A binder at this site had to reconcile oily and charged chemistry, because the target's helices and loops placed aromatic and aliphatic side chains close to histidines, lysines and acidic residues. The target was a globin domain-containing protein from the IRL clade, and the binder was a nanobody. The structures and binding outcomes described here were all computed, and none was measured.

Target sequence: MVCFTEEQEYLVNSSWETFKKNIPQLSIYFYTLILEKVPDAKDMFSFLKNIDGIPHNNSTLEAHAELIFEMTRDSAVQLRAKGKVDVADDVTLEYLGSVHVQKGVIDLHFMVFKEAMLKTIKKAVEDKWSEELDCAWGKAYDELAAAIKKAMGWL

Starting nanobody: QVQLVESGGGLVQAGGSLRLSCAASRSSIRLGLMGWYRQAPGKQRELVADITRNGRTNYADSVKGRFTIARDNAKNTAYLQMNSLKPEDTAVYYCNALEPSFFGGELWGQGTQVTVSS

Predicted starting complex, target first:
């Protein structure tokens, strides 16, 4: 079990609310960071495939970023409530594992998503950023990624 | 593994109404954005409306005020209420949903025909 504090859950929830206030700009920033590190990942996103650059005012792109950050926030809630992110209790995690295998996801992709997510949260909260906030999002992400990797059959 | 199944299409006279439904075959899978696109003969597929899991909506200008999108997260179902239909609304309507994945996947229904006669 991973120890997740009440303060860590509060920090993730409050910064999640701040992120939601600026999803159009933050979602573009998020994918920009990912593609700078792994340009070939572009073809793995349906809303980026076969177009140049990163589209502005694209509801699918914005909704995808929101979904990823929300799933990570939900992992923080599960960690606080249960001490774990449990694939057996979440049919969505089983499905995530299957889809990630089909997409050919590798460990580099998980690493780049984490870095992009943490930088995006830092941009979202600006001077309210702290090392504890960064650690809290990183823990929540790592446990979600571990649950997905287990569902993929890696662990 | 998740299929989207549209229903509610058909033939209707101008000024009439139809209600489209789109149900996911697995109600327990957490789908993200759900929405409707349409494609008329000889035209590109275009967004009609979409709705986030939290209920935020987005509409094409051509349908604002006439169409309403809603969803039932417990049933993993989206609805498109189409009022004051015009012949220009004639198209195949496709349901679309965002898979819960880090790399973005979209699910598409097979489409349902909506025909608005003058």
């Amino acid at each position: 079990m991973v120890c997740f504090t009440e303060e860590q859950e509060y920090l993730v929830n409050s910064s999640w609310e701040t992120f939601k206030k600026n999803i159009p700009q933050l979602s573009i920033y998020f994918y920009t960071l990912i593609l700078e590190k792994v340009p070939d990942a572009k073809d793995m996103f349906s809303f980026l495939k076969n177009i140049d650059g990163i589209p502005h005012n694209n509801s699918t792109l914005e909704a995808h970023a929101e979904l990823i950050f929300e799933m990570t926030r939900d992992s923080a809630v599960q960690l606080r409530a249960k001490g774990k992110v449990d694939v057996a209790d979440d049919v969505t995690l089983e499905y995530l594992g299957s889809v990630h295998v089909q997409k050919g996801v590798i460990d580099l992709h998980f690493m780049v998503f984490k870095e992009a997510m943490l930088k995006t949260i830092k941009k979202a909260v600006e001077d309210k950023w702290s090392e504890e906030l960064d650690c809290a999002w990183g823990k929540a992400y790592d446990e979600l990624a571990a649950a997905i990797k287990k569902a993929m059959g890696w662990l | 593994q998740v299929q989207l199944v549209e229903s509610g299409g058909g033939l209707v006279q101008a000024g009439g109404s139809l209600r489209l439904s789109c149900a996911a075959s697995r109600s327990s899978i957490r789908l993200g954005l759900m929405g409707w696109y349409r494609q008329a003969p000889g035209k590109q597929r275009e967004l009609v409306a979409d709705i986030t899991r939290n209920g935020r909506t987005n509409y094409a200008d051509s349908v604002k005020g006439r169409f309403t999108i809603a969803r039932d997260n417990a049933k993993n179902t989206a609805y498109l209420q189409m009022n004051s239909l015009k012949p220009e609304d004639t198209a195949v309507y496709y349901c679309n949903a965002l898979e819960p994945s880090f790399f973005g996947g979209e699910l598409w229904g097979q489409g349902t025909q909506v025909t608005v006669s003058s």

Numbering runs sequentially along each chain rather than following an antibody scheme. Each mutant was built on, and compared with, the parent sequence, meaning the best design up to that point.

With Ser28→Gly applied in CDR1, predicted binding was enhanced. Serine and glycine both merely grazed the target's Val91 and Thr92, so the change lay in their neighbors. The binder's Arg26 gained a salt bridge to the target's Glu94, while Arg30 and Leu33 settled against the target's Leu67 and Ser59, respectively. Glycine's backbone freedom may have let the loop seat itself better. This mutant became the parent sequence.

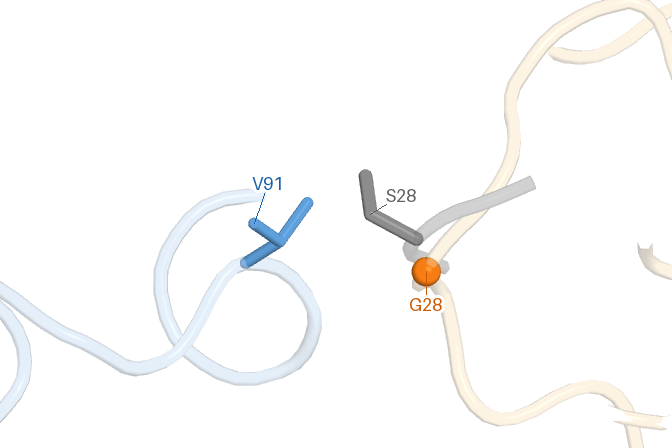
Ser28→Gly beside the target's Val91, with the old side chain in gray, the new one in orange and target residues in blue. Here and below, any dashes link polar atoms that lie close in one sampled model; the text counts only contacts that most of the models share.

For modelled binding, Arg56→Lys in CDR2 was inconsequential. Arginine had formed a salt bridge with the target's Glu66, whereas lysine found no steady partner, and the binder's Asp50 also lost its hydrogen bond to the target's Ser59. Neither interaction appeared essential. The parent sequence kept arginine.

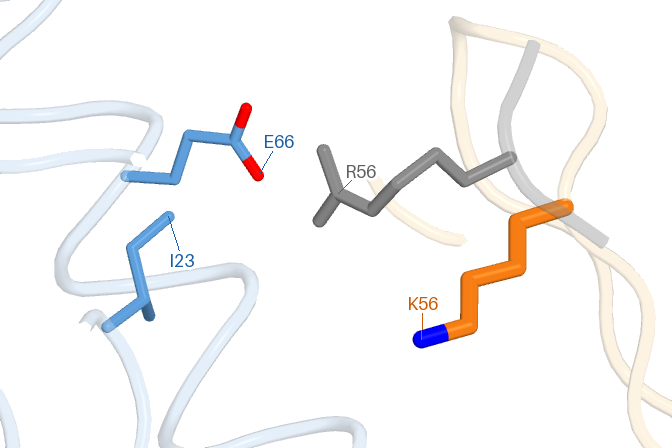
Arg56→Lys with the target's Ile23 and Glu66.

The combination of Ile29→Thr, Asp50→Gly and Phe103→His sent predicted affinity sharply down. In CDR3, phenylalanine had nestled among the target's Met44, Phe45, Val105, His109 and Phe113, but the smaller, more polar histidine reached only Met44 and Lys103. Threonine in CDR1 kept the target's Tyr95 but let go of Val91, and glycine in CDR2 could not hydrogen-bond to Ser59. Any of these losses could have contributed, and none of the replacements was kept.

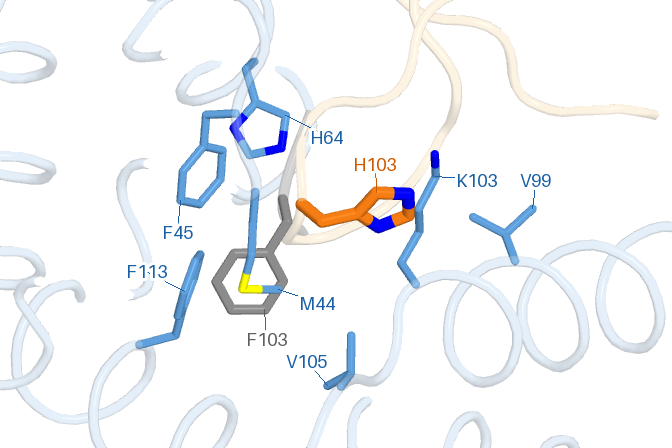
Phe103→His among target residues including Met44, Phe45, Lys103 and Phe113.

When Phe103→Gln alone was put into the binder, computed affinity fell steeply. Glutamine touched the target's Met44, Lys103 and Val105 but no longer met the rings of Phe45, His109 and Phe113. The binder's Glu106 also lost its hydrogen bond to the target's Ser46. This mutant isolated the importance of position 103, where a flexible polar amide was presumably a poor substitute for a broad hydrophobic ring. Phenylalanine stayed.

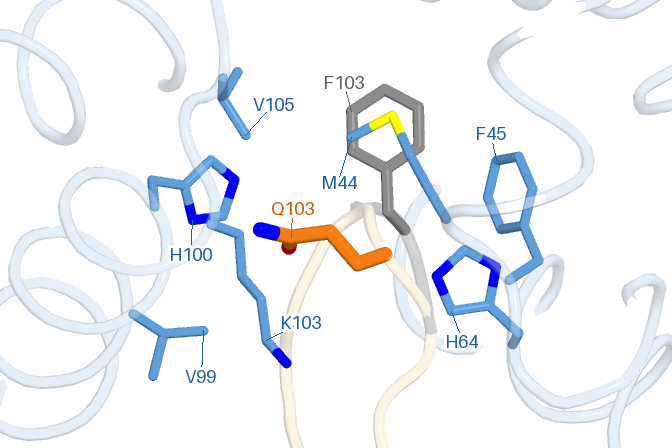
Phe103→Gln with nearby target residues, including Met44, Phe45 and Val105.

Given Ser27→Ala and Gly105→Ile, the binder was expected to bind far worse. Position 27 in CDR1 had no steady contact either way. In CDR3, glycine had brushed the target's Ser46, and isoleucine instead leaned on Lys103, offering nothing to pair with its charge. The binder's Arg26 lost its salt bridge, and Arg30 lost packing against the target's Met71 and Thr92. The contacts did not reveal which replacement was responsible, and both were dropped.

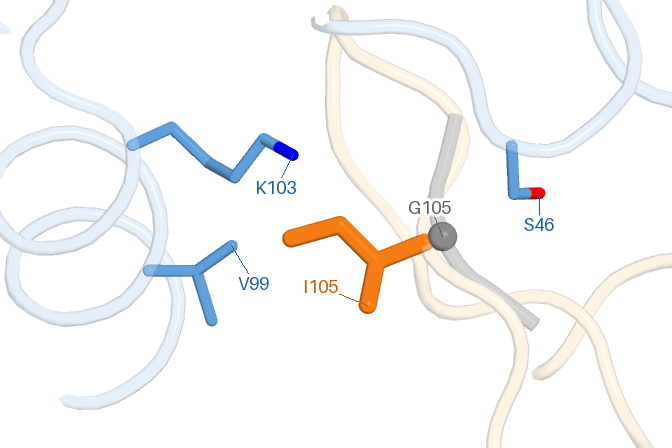
Gly105→Ile near the target's Ser46, Val99 and Lys103.

With Arg30→Tyr, Leu98→Val and Glu106→Asp applied, predicted binding was greatly reduced. Tyrosine preserved arginine's packing and added the target's Val87, but exchanged salt bridges with Glu70 and Asp74 for a hydrogen bond to Asp74. Both CDR3 replacements shortened a side chain: valine kept the target's Ala63 but lost His64, and aspartate lost Ser46 and scarcely reached Thr60. Lost charge pairing and shorter reach were both plausible causes. The parent sequence stood.

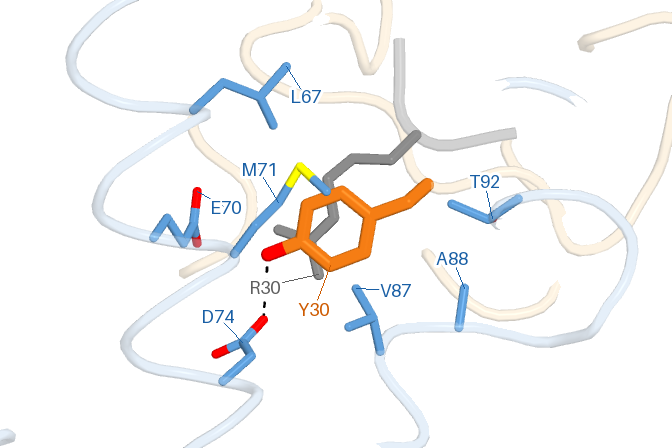
Arg30→Tyr with target residues including Leu67, Glu70, Asp74 and Val87.

For modelled binding, Gly28→Phe together with Phe103→Ile was harmful. The new CDR1 ring rested on the target's Val91, and its backbone hydrogen-bonded to Thr92, but the binder's Arg26 lost its bridge to the target's Glu94. Isoleucine met only the target's Met44 and Lys103, missing the aromatic residues that phenylalanine had reached. This suggested that hydrophobicity alone was not enough at position 103, although the accompanying replacement clouded the comparison. Neither was retained.

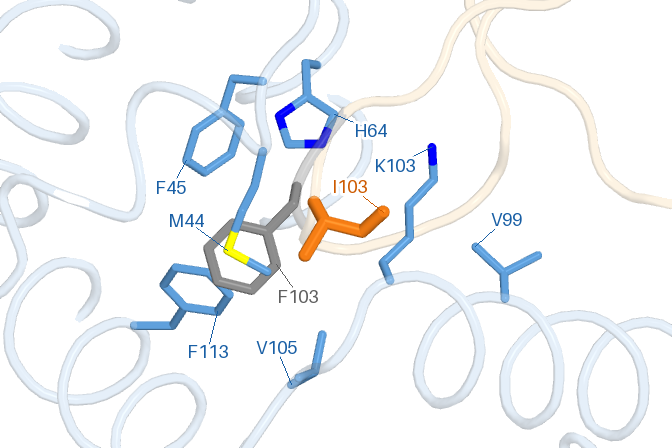
Phe103→Ile among target residues including Met44, Phe45, Val105 and Phe113.

Predicted affinity stayed about level for Thr52→His in CDR2. Threonine had only skimmed the target's Glu66, and histidine skimmed Ala63 and Glu66. The position seemed to have room for a ring without offering it a useful partner, so the parent sequence was unchanged.

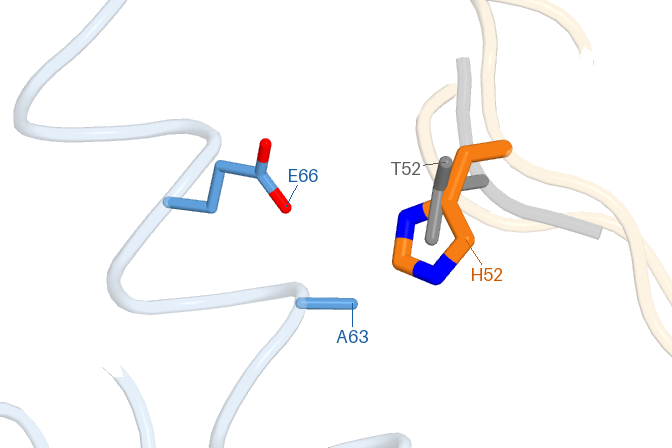
Thr52→His beside the target's Ala63 and Glu66.

When Asn54→Asp and Phe102→Leu were put into the binder, computed affinity fell. In CDR2, a neutral amide lightly touching the target's Glu66 became a negative charge close to that acid, which probably caused repulsion. In CDR3, leucine preserved the backbone hydrogen bonds to the target's His64 and His100 and the packing on His100, Phe110 and Phe113. It lacked phenylalanine's reach to Ile68, Tyr141, Leu144 and Ile148. This mutant could not separate the two effects and was set aside.

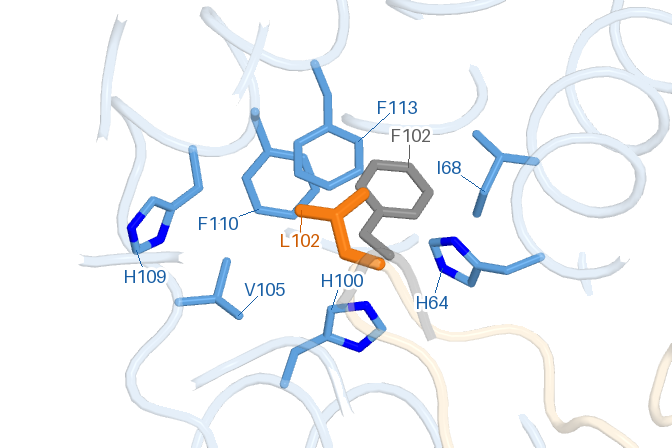
Phe102→Leu with target residues including His64, Ile68, His100, Phe110 and Phe113.

Given Gly32→Leu and Glu106→Arg, the binder was expected to bind much more weakly. Leucine gave CDR1 a new contact with the target's Leu67, but the nearby binder residue Arg30 lost its salt bridge to the target's Glu70 and its packing on Met71, perhaps through crowding. Arginine at 106 reversed the charge, gave up the target's Ser46 and hydrogen-bonded to Thr60 instead. Neither replacement was carried forward.

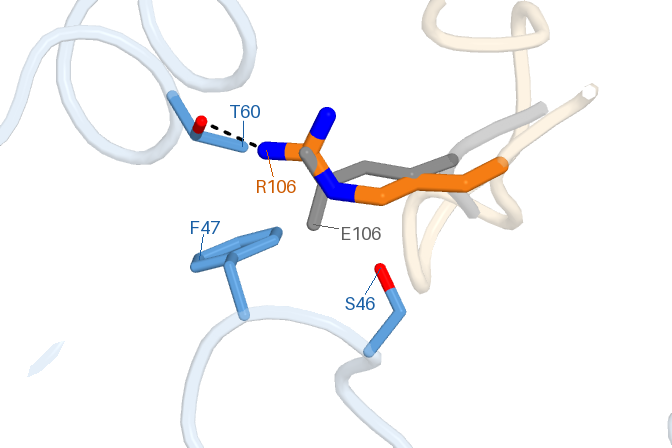
Glu106→Arg near the target's Ser46, Phe47 and Thr60.

With Arg53→Lys, Asn54→Ser and Gly105→Ala applied, predicted binding was strongly reduced. Unlike the arginine before it in CDR2, lysine formed a salt bridge with the target's Glu70, but the binder's Arg30 lost its own bridge to that acid. Serine, like asparagine, hardly touched the target's Glu66, and alanine had no steady contact. These modest shifts did not explain so large a drop. The parent sequence remained.

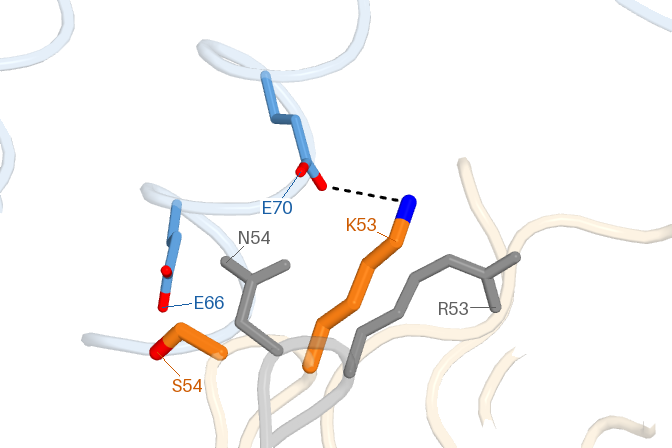
Asn54→Ser and Arg53→Lys with the target's Glu66 and Glu70.

For modelled binding, Arg26→Lys combined with Phe103→Pro was very harmful. Lysine lost the bridge to the target's Glu94 and only grazed Val91. Proline contacted the target's Met44, His100, Lys103 and Val105, but missed Phe45, His109 and Phe113, as histidine, glutamine and isoleucine had. That recurring loss pointed toward position 103, though lysine may have shared the blame. Both replacements were discarded.

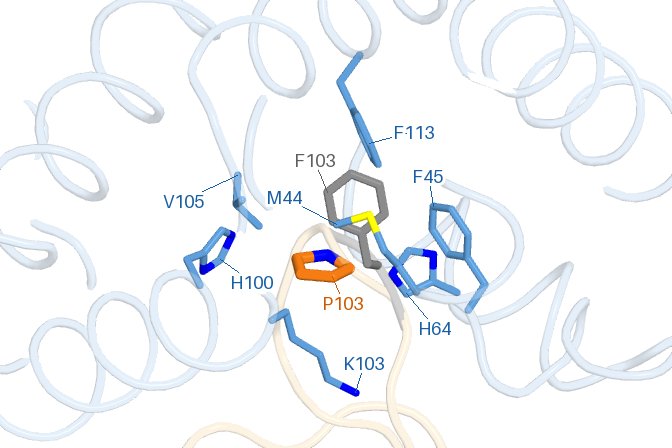
Phe103→Pro among target residues including Met44, Phe45, His100 and Phe113.

Predicted affinity moved up for Asn54→Leu with Phe102→Leu. Where asparagine had barely engaged, Leu54 lay against the target's Lys20 and Glu66 and made a backbone hydrogen bond to Glu66. Leu102 again reached less far than phenylalanine, contacting the target's His109, Phe110 and Phe113 while keeping its backbone hydrogen bonds.

This mutant differed from the earlier Asp54 mutant only at position 54, so leucine was clearly preferred to aspartate there. It probably used the hydrocarbon portions of the charged target side chains without incurring repulsion. Leu102 was tolerated, but whether it helped was unresolved. Both replacements entered the parent sequence.

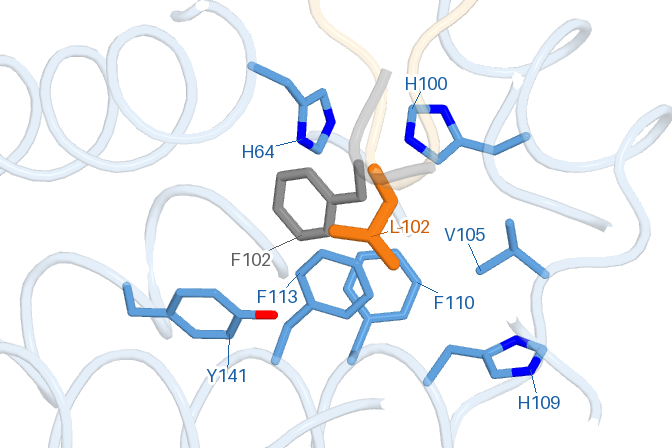
Phe102→Leu with target residues including His64, His100, His109, Phe110 and Phe113.

When Thr52→Ser, Gly105→Asp and Glu106→Leu were put into the binder, computed affinity rose. Aspartate packed against the target's Val99 and Lys103 and formed a salt bridge with the lysine, a pairing unavailable to glycine, alanine or isoleucine. Glu106 had no steady contact in this parent sequence, whereas leucine rested on the target's Ser46. Serine at 52 stayed peripheral, while the binder's Asp50 and Arg53 gained hydrogen bonds to the target's Ser59 and Glu66, respectively. The new salt bridge was a plausible contributor, but no replacement was isolated. All three were carried forward.

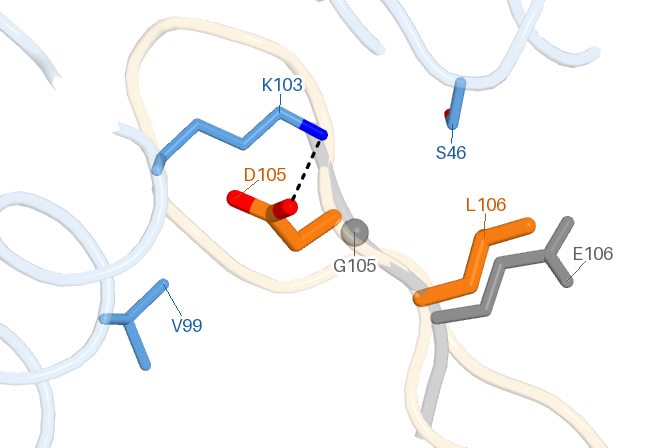
Gly105→Asp and Glu106→Leu with the target's Ser46, Val99 and Lys103.

Given Glu99→Gly and Leu106→Ile in CDR3, the binder was expected to bind worse. Glutamate had both packed against and hydrogen-bonded to the target's Tyr95, while glycine only brushed Leu67. The binder's Asp105 and Leu107 picked up contacts with that tyrosine, evidently without making up the loss. Because isoleucine preserved the contact with the target's Ser46, removing glutamate was the likelier cause. The parent sequence was retained.

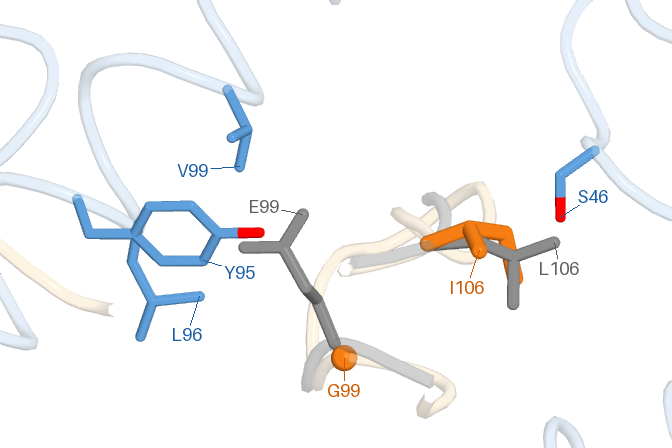
Glu99→Gly and Leu106→Ile with the target's Ser46, Tyr95, Leu96 and Val99.

With Asp105→Phe and Leu106→Ala applied, predicted binding was reduced. Phenylalanine still lay against the target's Val99 and Lys103 but could form no salt bridge, and alanine lost the contact with Ser46. The binder's Phe103 also lost its backbone hydrogen bond to the target's Ser46. The result fitted a preference for an acid at 105 and some bulk at 106, without separating them. Neither replacement was kept.

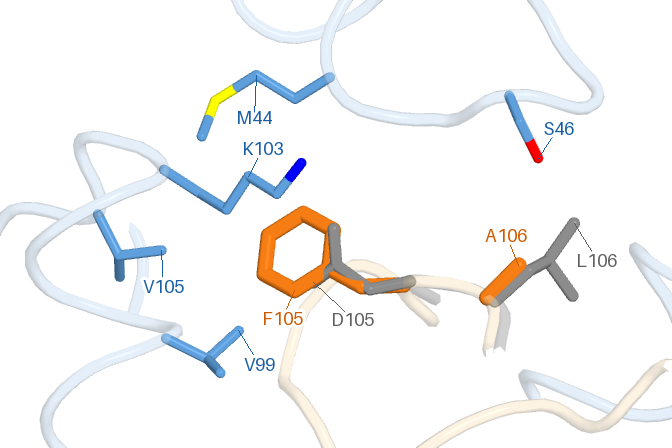
Asp105→Phe and Leu106→Ala with target residues including Ser46, Val99 and Lys103.

The best design overall carried Ser28→Gly, Thr52→Ser, Asn54→Leu, Phe102→Leu, Gly105→Asp and Glu106→Leu. It was predicted to bind far better than the starting nanobody, and its interface was modelled with confidence.

Final nanobody: QVQLVESGGGLVQAGGSLRLSCAASRSGIRLGLMGWYRQAPGKQRELVADISRLGRTNYADSVKGRFTIARDNAKNTAYLQMNSLKPEDTAVYYCNALEPSLFGDLLWGQGTQVTVSS

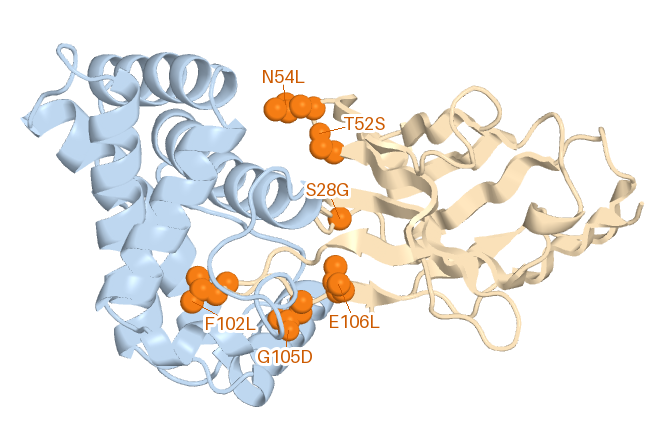
The whole final complex, with the target in pale blue, the binder in pale orange and side chains that differ from the start as orange spheres.

The predictions favored an interface anchored by CDR3, with phenylalanine at binder position 103 against the target's Met44, Phe45, His109 and Phe113. Beside it, they accepted leucine or phenylalanine at 102, with the loop's backbone hydrogen-bonded to the target's His64 and His100. On evidence from combined replacements, they favored glutamate at 99 for the target's Tyr95, aspartate at 105 for its Lys103, and leucine at 106 for its Ser46.

Outside CDR3, they favored glycine at binder position 28, leucine at 54 and, less certainly, arginine at 30 facing the target's Glu70 and Asp74. Positions 52 and 56 tolerated the replacements tried. The choices to avoid, according to these predictions, were a polar or smaller side chain at 103, an acid at 54 next to the target's Glu66, and possibly an uncharged side chain at 105.